# Reading a nanobody interface with rubrerythrin

The target, rubrerythrin from Brevibacillus: MYGYPVNYVHWPLPVQDGGRRRAVDTTDRSLAAEILQAVHREERAGNFYTRLAELAPTENVKVLITIIKDERLKHLQNFSQLYSRLTGREPQLLREPVPAPESFQRGVELAIRDELEAVDSYRDIVERATDPRIRRAFQRAAEDEQRHSTWYANILLSQGSS

The starting nanobody: DVQLVESGGGLVQPGGSLRLSCAASESILRINNLAWYRQGPGEQRELVAVIGLSGRAAYADSVKGRFTISRDNAKNMVYLLMSNLRPEDTAVYYCNRGENDPWGQGTQVTVSS

Co-folded model of the target and the binder:
Amino acid sequence: MYGYPVNYVHWPLPVQDGGRRRAVDTTDRSLAAEILQAVHREERAGNFYTRLAELAPTENVKVLITIIKDERLKHLQNFSQLYSRLTGREPQLLREPVPAPESFQRGVELAIRDELEAVDSYRDIVERATDPRIRRAFQRAAEDEQRHSTWYANILLSQGSS
Amino acid sequence: DVQLVESGGGLVQPGGSLRLSCAASESILRINNLAWYRQGPGEQRELVAVIGLSGRAAYADSVKGRFTISRDNAKNMVYLLMSNLRPEDTAVYYCNRGENDPWGQGTQVTVSS
């Protein structure tokens, strides 16, 4: 059964709730919460990658991590806009301090884990979303995070003695 | 939706130079991680170089100092300038945003005397 995006909702909401929204069901609220979690994940990743780049063994590796960080920050901006569109509010950033990892190698291992967890989380959002803007943003982000995990894995391999 | 098409490969002698081009079907102005990969005979595809929005670049150790990646956002082009080429650089070269995107046909580089 096709869920009719504008006319097929469980109950009406006042039109003053953003003007363009028809009605909000439990799925839309749960999706807003997951998008907020995604905003926080990208914020934490960006802060962590700043610390990780400081520990990079070479300038080349530092630049690669900085490129990955910049893409995570772009996701942060895009997800924040989607959250605001859904809720009428700006997402509250955590602004928590992020400790440096115990070692560069450990930091890269943690980064791979986070990137792959993000892939799974963002694909779940894509499966649930009906808004094509949300679907496109999270599909692209999942692709980016998977690519990042491969690049980090290559960094680990290059750290081994040849 | 961005399609990337590689060109500029060919046969060169060891020590020679070659410039590969990658034409994008849409604006690359907002595309952060543009990269060149290569795959030699019987080998796995490997990352060669990546360039970000700021123009910062990173390289595989095997090509660092010999290859230069660049981007021209106005022309929607990515380039790989290869210098001091060696037989082990022989491969099909691919331009891609990452291994998740479909691979194009690539462009063959053959380094042989």

The site lies on target helices. It combines nonpolar residues (Val63, Leu64, Ile67, Trp151) with charged ones (Glu71, Arg140, Glu143, Arg147) and the polar Asn60. At the start, the binder's Tyr37, Leu47 and Val50 gather around target Trp151, while CDR1 meets Ile67 and Glu71, CDR2 meets Asn60 and Leu64, and CDR3 faces Arg140, Glu143, Arg147 and Thr150.

Every structure and effect here is a model's prediction, plausible but untested by experiment. Numbering runs sequentially along each chain, without an antibody scheme. Each step changes binder residues in the working design, the best so far, and is compared with it.

## The binder's loops

Problem: What does Tyr59Trp + Asn100Gln do to the starting nanobody?

Solution: It is expected to reduce affinity. In CDR2, Tyr59 hydrogen-bonds through its backbone to target Asn60, and in CDR3, Asn100 rests against target Glu143. Both replacements are larger, but the variant cannot be placed reliably, so the cause is unclear.

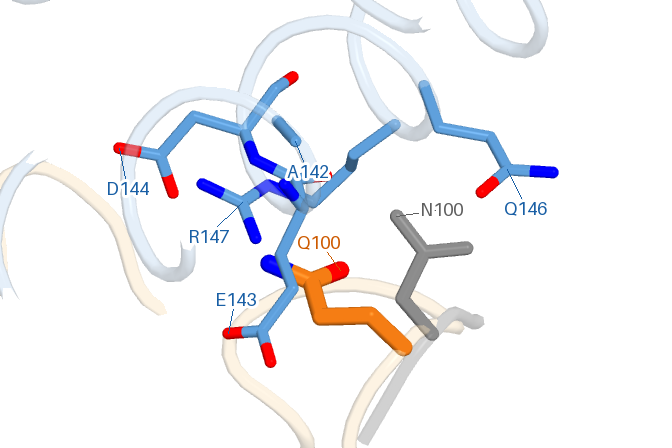
Asn100Gln laid onto the earlier pose near target Glu143 and Gln146, with the old side chain gray, the new one orange and the target blue. Dashes in these pictures mark polar contacts in a single prediction; the discussion ignores those that don't recur across predictions.

Problem: How does Ile31Asp + Asn33Pro, in CDR1, fare?

Solution: The pair brings a predicted gain. Ile31 has no lasting contact, whereas Asp31 makes a backbone hydrogen bond to target Lys74. Pro33 gives up the hydrogen bond from Asn33 to target Glu71 but lies against both Ile67 and Glu71. Its compact ring may suit this surface and stiffen the loop. Both changes enter the working design.

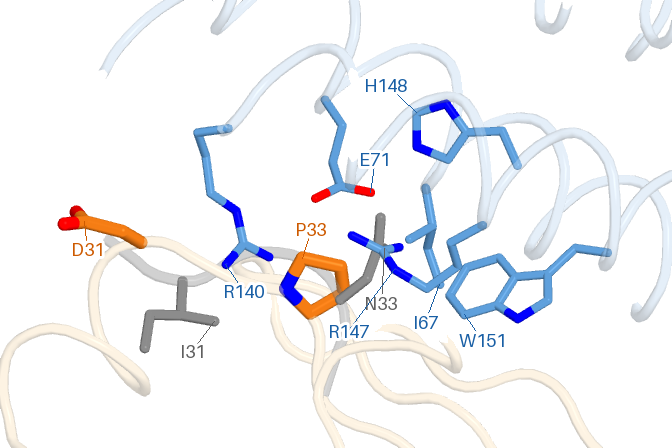
Ile31Asp + Asn33Pro near target Ile67, Glu71 and Arg140.

Problem: What follows from Gly98Asn + Glu99Thr in CDR3?

Solution: This step is expected to enhance affinity. Gly98 only grazes target Arg147, while Asn98 sits against Glu143 and hydrogen-bonds to Asp144. Thr99 loses the bond from Glu99 to target Thr150 and just brushes Arg147. Adding a neutral donor and removing a negative charge plausibly suits this acidic patch. Both changes are kept.

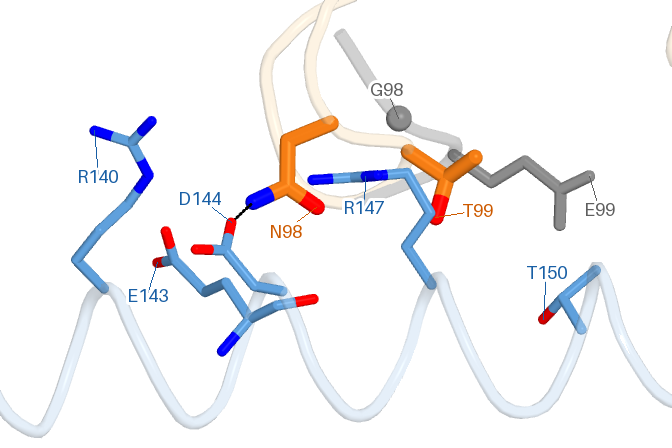
Gly98Asn + Glu99Thr with target Glu143, Asp144, Arg147 and Thr150.

## Around target Ile67 and Trp151

Problem: What is the effect of Pro33Leu + Gly52Ser + Ala57Trp + Arg97Ile?

Solution: A large loss is predicted. In the working design, Pro33 covers target Ile67 and Glu71, CDR2's Gly52 skims Ile67, Ala57 skims Asn60 and Val63, and the Arg97 backbone bonds to Arg147. The variant has no dependable pose. Added bulk may crowd the interface, but no single change can be blamed.

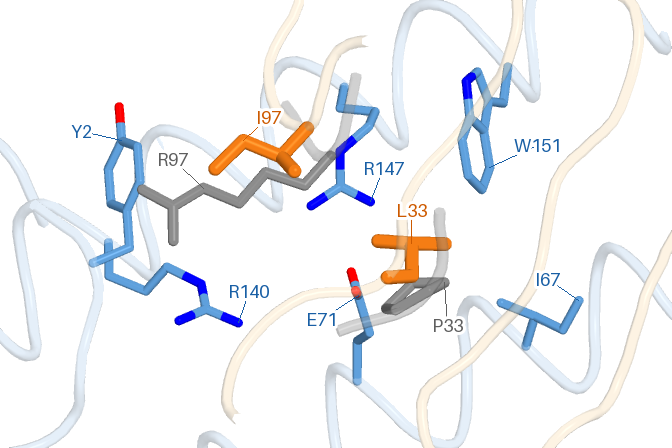
Pro33Leu and Arg97Ile near target Ile67, Glu71, Arg140 and Arg147.

Problem: And Asn32Glu + Val50Phe?

Solution: These are expected to reduce affinity sharply, and the model finds no convincing complex. Asn32 in CDR1 hydrogen-bonds to target Arg140, which glutamate could in principle attract. Val50 in CDR2, however, already nestles among target Leu64, Ile67 and Trp151, where a phenyl ring may not fit.

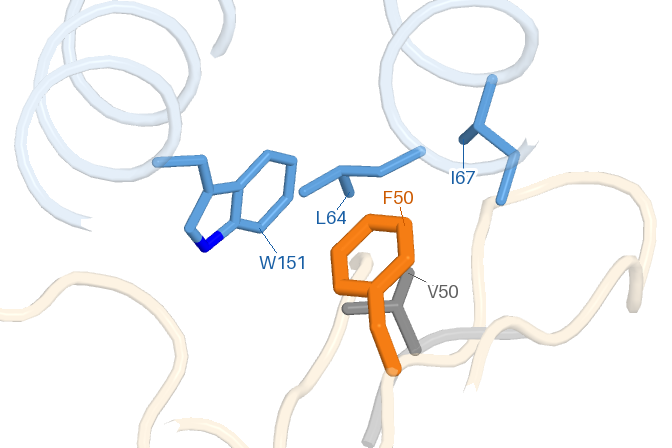
Val50Phe among target Leu64, Ile67 and Trp151.

Problem: How does Gly52Met + Asn100Tyr compare?

Solution: It gives a large predicted loss. Gly52 lightly touches target Ile67, and Asn100 now only skirts Arg123, Glu143 and Gln146. Light contact need not mean spare room, although without a reliable pose, crowding remains a guess.

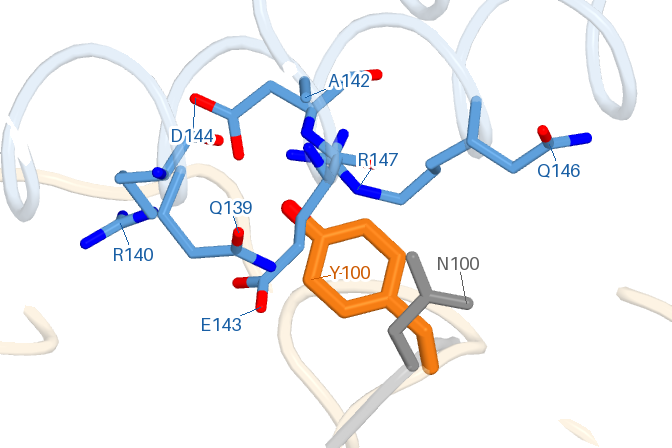
Asn100Tyr laid onto the earlier pose beside target Glu143, Gln146 and Arg147.

Problem: What happens with Pro33Leu + Arg56Ser?

Solution: Affinity is expected to fall. Leu33 keeps target Glu71 and reaches Arg147 and Trp151, but leaves Ile67. In CDR2, Arg56 leans on target Val63, whereas Ser56 only grazes Val63 and Ile67. Binder Val50 also loses target Leu64, so the new contacts may come at the expense of the nonpolar fit.

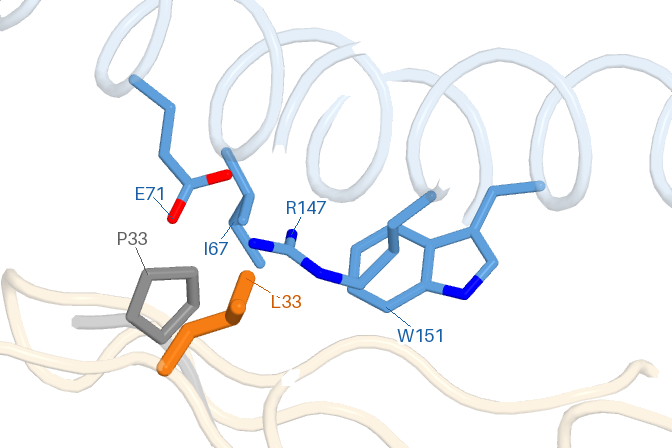
Pro33Leu with target Ile67, Glu71, Arg147 and Trp151.

Problem: Where does Ala57Ser + Thr99Tyr lead?

Solution: It leads to a predicted loss. Ser57 brushes target Asn60 and Val63 just as alanine does, gaining no hydrogen bond. Tyr99 gives up the light touch on target Arg147 and finds no stable partner. These small differences do not clearly explain the result.

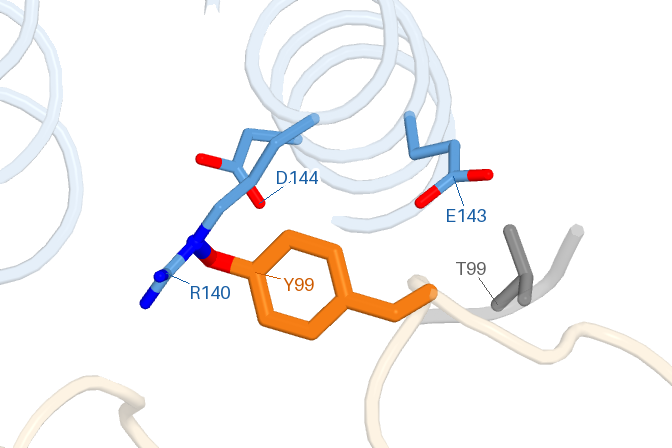
Thr99Tyr near target Arg140, Glu143 and Asp144, with the old binder laid onto the new pose.

Problem: What about Ala35Gly + Gly52Ala?

Solution: The pair is expected to reduce affinity greatly, and leaves the pose uncertain. Ala35, in CDR1, just reaches target Trp151, and Gly52 just reaches Ile67. Removing one methyl group might leave a gap, while adding the other might hold the helix away.

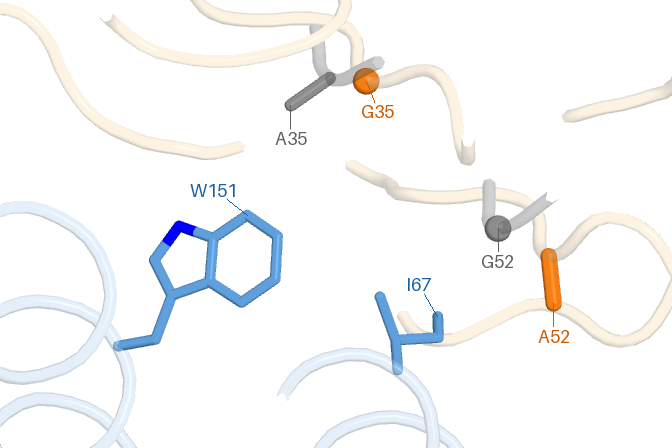
Ala35Gly + Gly52Ala beside target Trp151 and Ile67.

Problem: How does Pro33Leu + Ala35Ser + Val50Phe + Tyr59Met turn out?

Solution: The predicted loss is large, with no trustworthy pose. Pro33, Ala35 and Val50 together line the target's Leu64, Ile67 and Trp151, while Tyr59 holds Asn60. Extra bulk and a hydroxyl may disturb that nonpolar patch. Val50Phe again accompanies a steep decline, though never on its own.

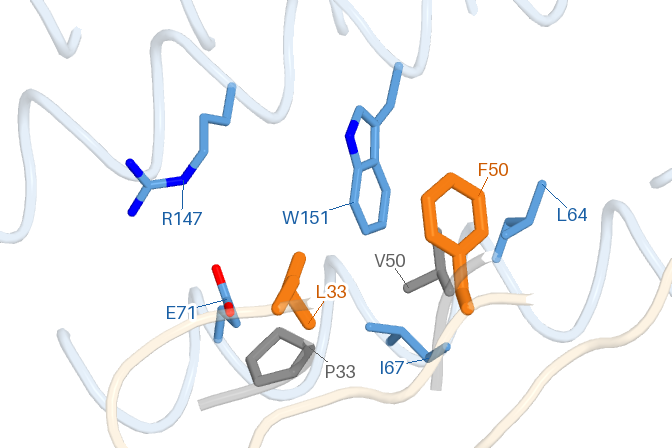
Pro33Leu and Val50Phe facing target Leu64, Ile67, Glu71 and Trp151.

## Target Asn60 and the flanking contacts

Problem: What does Asp31Tyr + Tyr59Thr do?

Solution: It is expected to reduce affinity. Tyr31 trades the backbone bond to target Lys74 for contact with Arg140. Thr59 keeps the backbone bond to target Asn60 and also bonds through its side chain. Elsewhere, binder Pro33, Leu47 and Arg56 gain target Arg147, Asn154 and Thr66 respectively, but Pro33 leaves Ile67 and binder Lys64 leaves Asn60. Those lost contacts may matter more than the new ones.

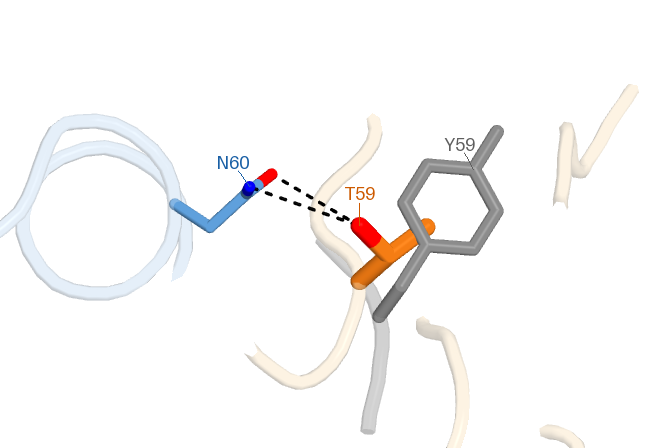
Tyr59Thr next to target Asn60.

Problem: What comes of Tyr59Trp + Asn98Arg?

Solution: A large predicted loss results. Arg98 forms salt bridges with target Glu143 and Asp144, but also presses against the positive Arg140, where repulsion may offset them. Trp59 retains the backbone bond to target Asn60, while binder Lys64 loses that residue. Either change could be responsible.

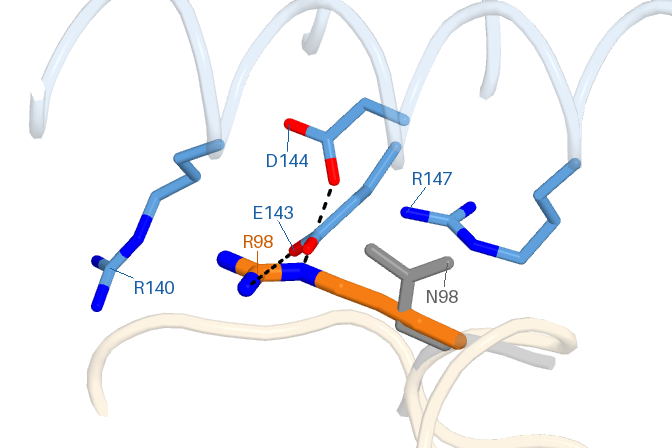
Asn98Arg among target Arg140, Glu143, Asp144 and Arg147.

Problem: How does Gly52Ile + Thr99Gln perform?

Solution: It is expected to reduce affinity markedly. The light contacts of Gly52 with target Ile67 and Thr99 with target Arg147 give way to an unresolved pose. Serine, methionine, alanine and isoleucine at position 52 all accompany large losses, which suggests little room there, although each comes with other changes.

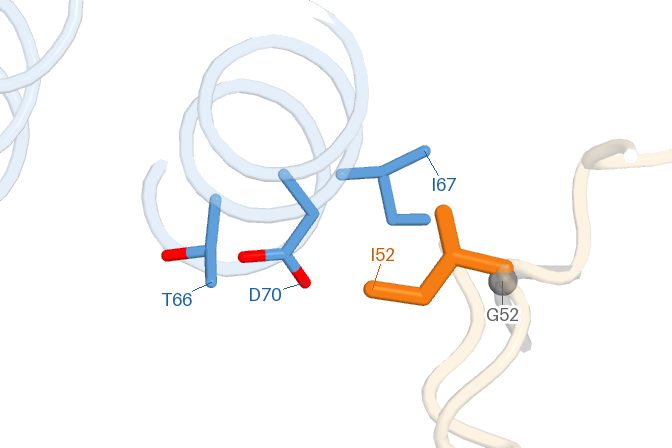
Gly52Ile laid onto the earlier pose near target Thr66, Ile67 and Asp70.

## The loops facing target Arg140 and Arg147

Problem: What is the outcome of Asp31Leu + Pro33Val?

Solution: The model predicts a large loss. Leu31 drops the bond to target Lys74 and finds no replacement. Val33 keeps target Ile67 and Glu71 and adds Arg147 and Trp151, yet binder Val50 loses Leu64 and Asn98 no longer rests on Glu143. A local gain in contact may be shifting the binder's overall seating.

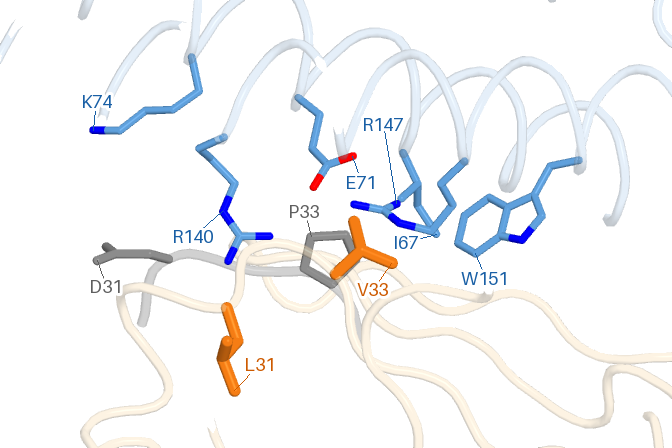
Asp31Leu + Pro33Val with target Ile67, Glu71, Lys74 and Trp151.

Problem: What does Arg97Ile + Asp101Tyr do in CDR3?

Solution: It is expected to reduce affinity substantially. Both changes remove a like-charge pairing, Arg97 with target Arg140 and Asp101 with target Glu143. Ile97 keeps the backbone bond to Arg147, Tyr101 has no steady partner, and binder Arg56 gains a salt bridge to target Asp70. But Val50 and Asn98 again slip from target Leu64 and Glu143, suggesting that the original pair helps shape the loop.

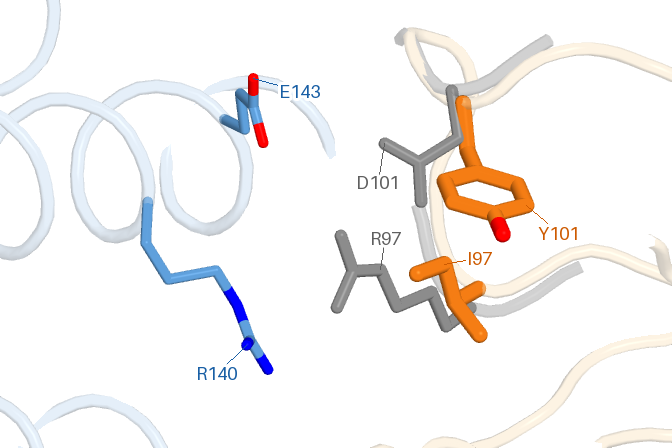
Arg97Ile + Asp101Tyr near target Arg140 and Glu143.

Problem: And Arg97Pro + Thr99His?

Solution: Here the predicted loss is large. Pro97 loses the backbone bond to target Arg147, and His99 grazes Glu143 instead of Arg147. Binder Val50 and Asn98 again lose their fit against target Leu64 and Glu143. Proline may distort CDR3, though Ile97 keeps the bond in another poor variant, so that bond is not the whole story.

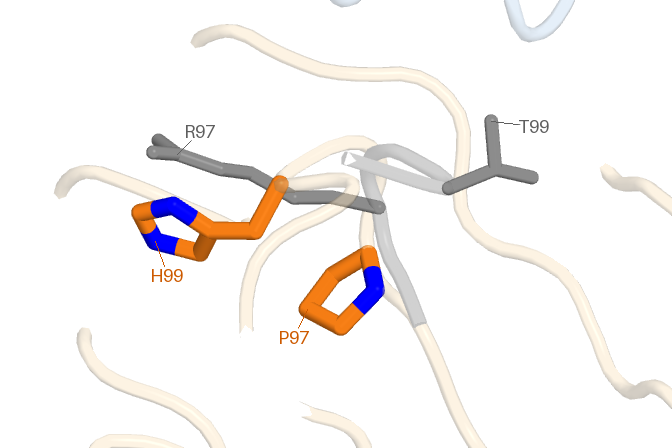
Arg97Pro + Thr99His, with the old binder laid onto the new pose and no target residue near enough to draw.

Problem: What follows from Ile28Gly + Asn32His + Leu53Thr + Arg56Leu?

Solution: These changes are expected to enhance affinity. His32 lies against target Arg140 in place of the hydrogen bond from Asn32, and Leu56 brushes target Val63, Thr66 and Ile67 rather than leaning on Val63. Positions 28 and 53 have no steady contact before or after. The binder's Asp31 backbone now bonds to Arg140, Asn98 bonds to Glu143, and Arg97 no longer crowds Arg140. Better accommodation of that arginine may explain the gain, though no change earns the credit alone. All four are kept.

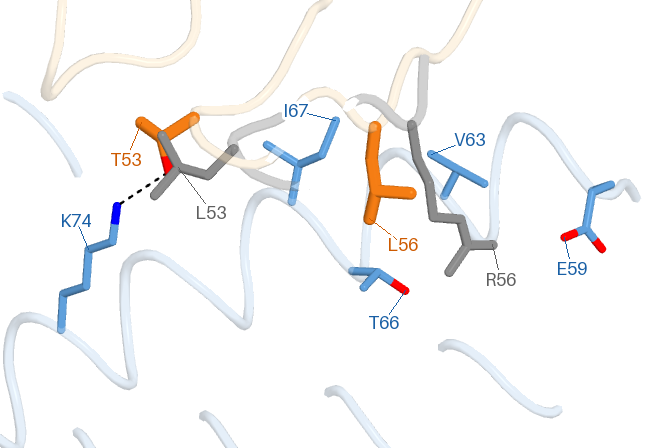
Leu53Thr and Arg56Leu near target Val63, Thr66 and Ile67.

## The whole interface

The best design carries Ile28Gly + Ile31Asp + Asn32His + Asn33Pro + Leu53Thr + Arg56Leu + Gly98Asn + Glu99Thr. It has a confidently modelled interface and a large predicted gain over the start.

Its sequence: DVQLVESGGGLVQPGGSLRLSCAASESGLRDHPLAWYRQGPGEQRELVAVIGTSGLAAYADSVKGRFTISRDNAKNMVYLLMSNLRPEDTAVYYCNRNTNDPWGQGTQVTVSS

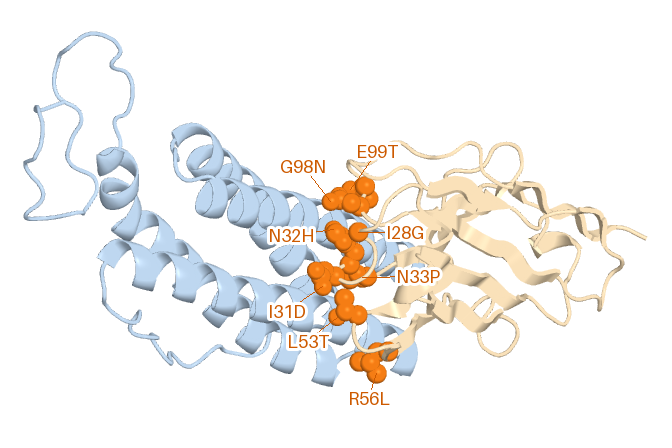
The final complex, with the target pale blue, the binder pale orange and the changed side chains as orange spheres.

The predictions favor a snug nonpolar center. The binder's Pro33, Val50 and Ala58 cover the target's Val63, Leu64, Ile67 and Trp151, with framework Leu47 against Trp151 and Tyr37 hydrogen-bonded to it. At the edges, they favor backbone bonds from binder Asp31, Tyr59 and Arg97 to target Arg140, Asn60 and Arg147 respectively, with binder Lys64 also touching Asn60. Modest, largely neutral side chains suit the charged patch: His32 against target Arg140, Asn98 at Glu143 and Thr99 against Arg147.

Because changes always come in groups, the cautions are inferences. The predictions argue against any side chain at binder position 52, phenylalanine at 50, arginine at 98, and replacing Pro33, Tyr59 or Arg97. They also disfavor new contacts that cost the existing fit on target Leu64, Ile67 or Glu143.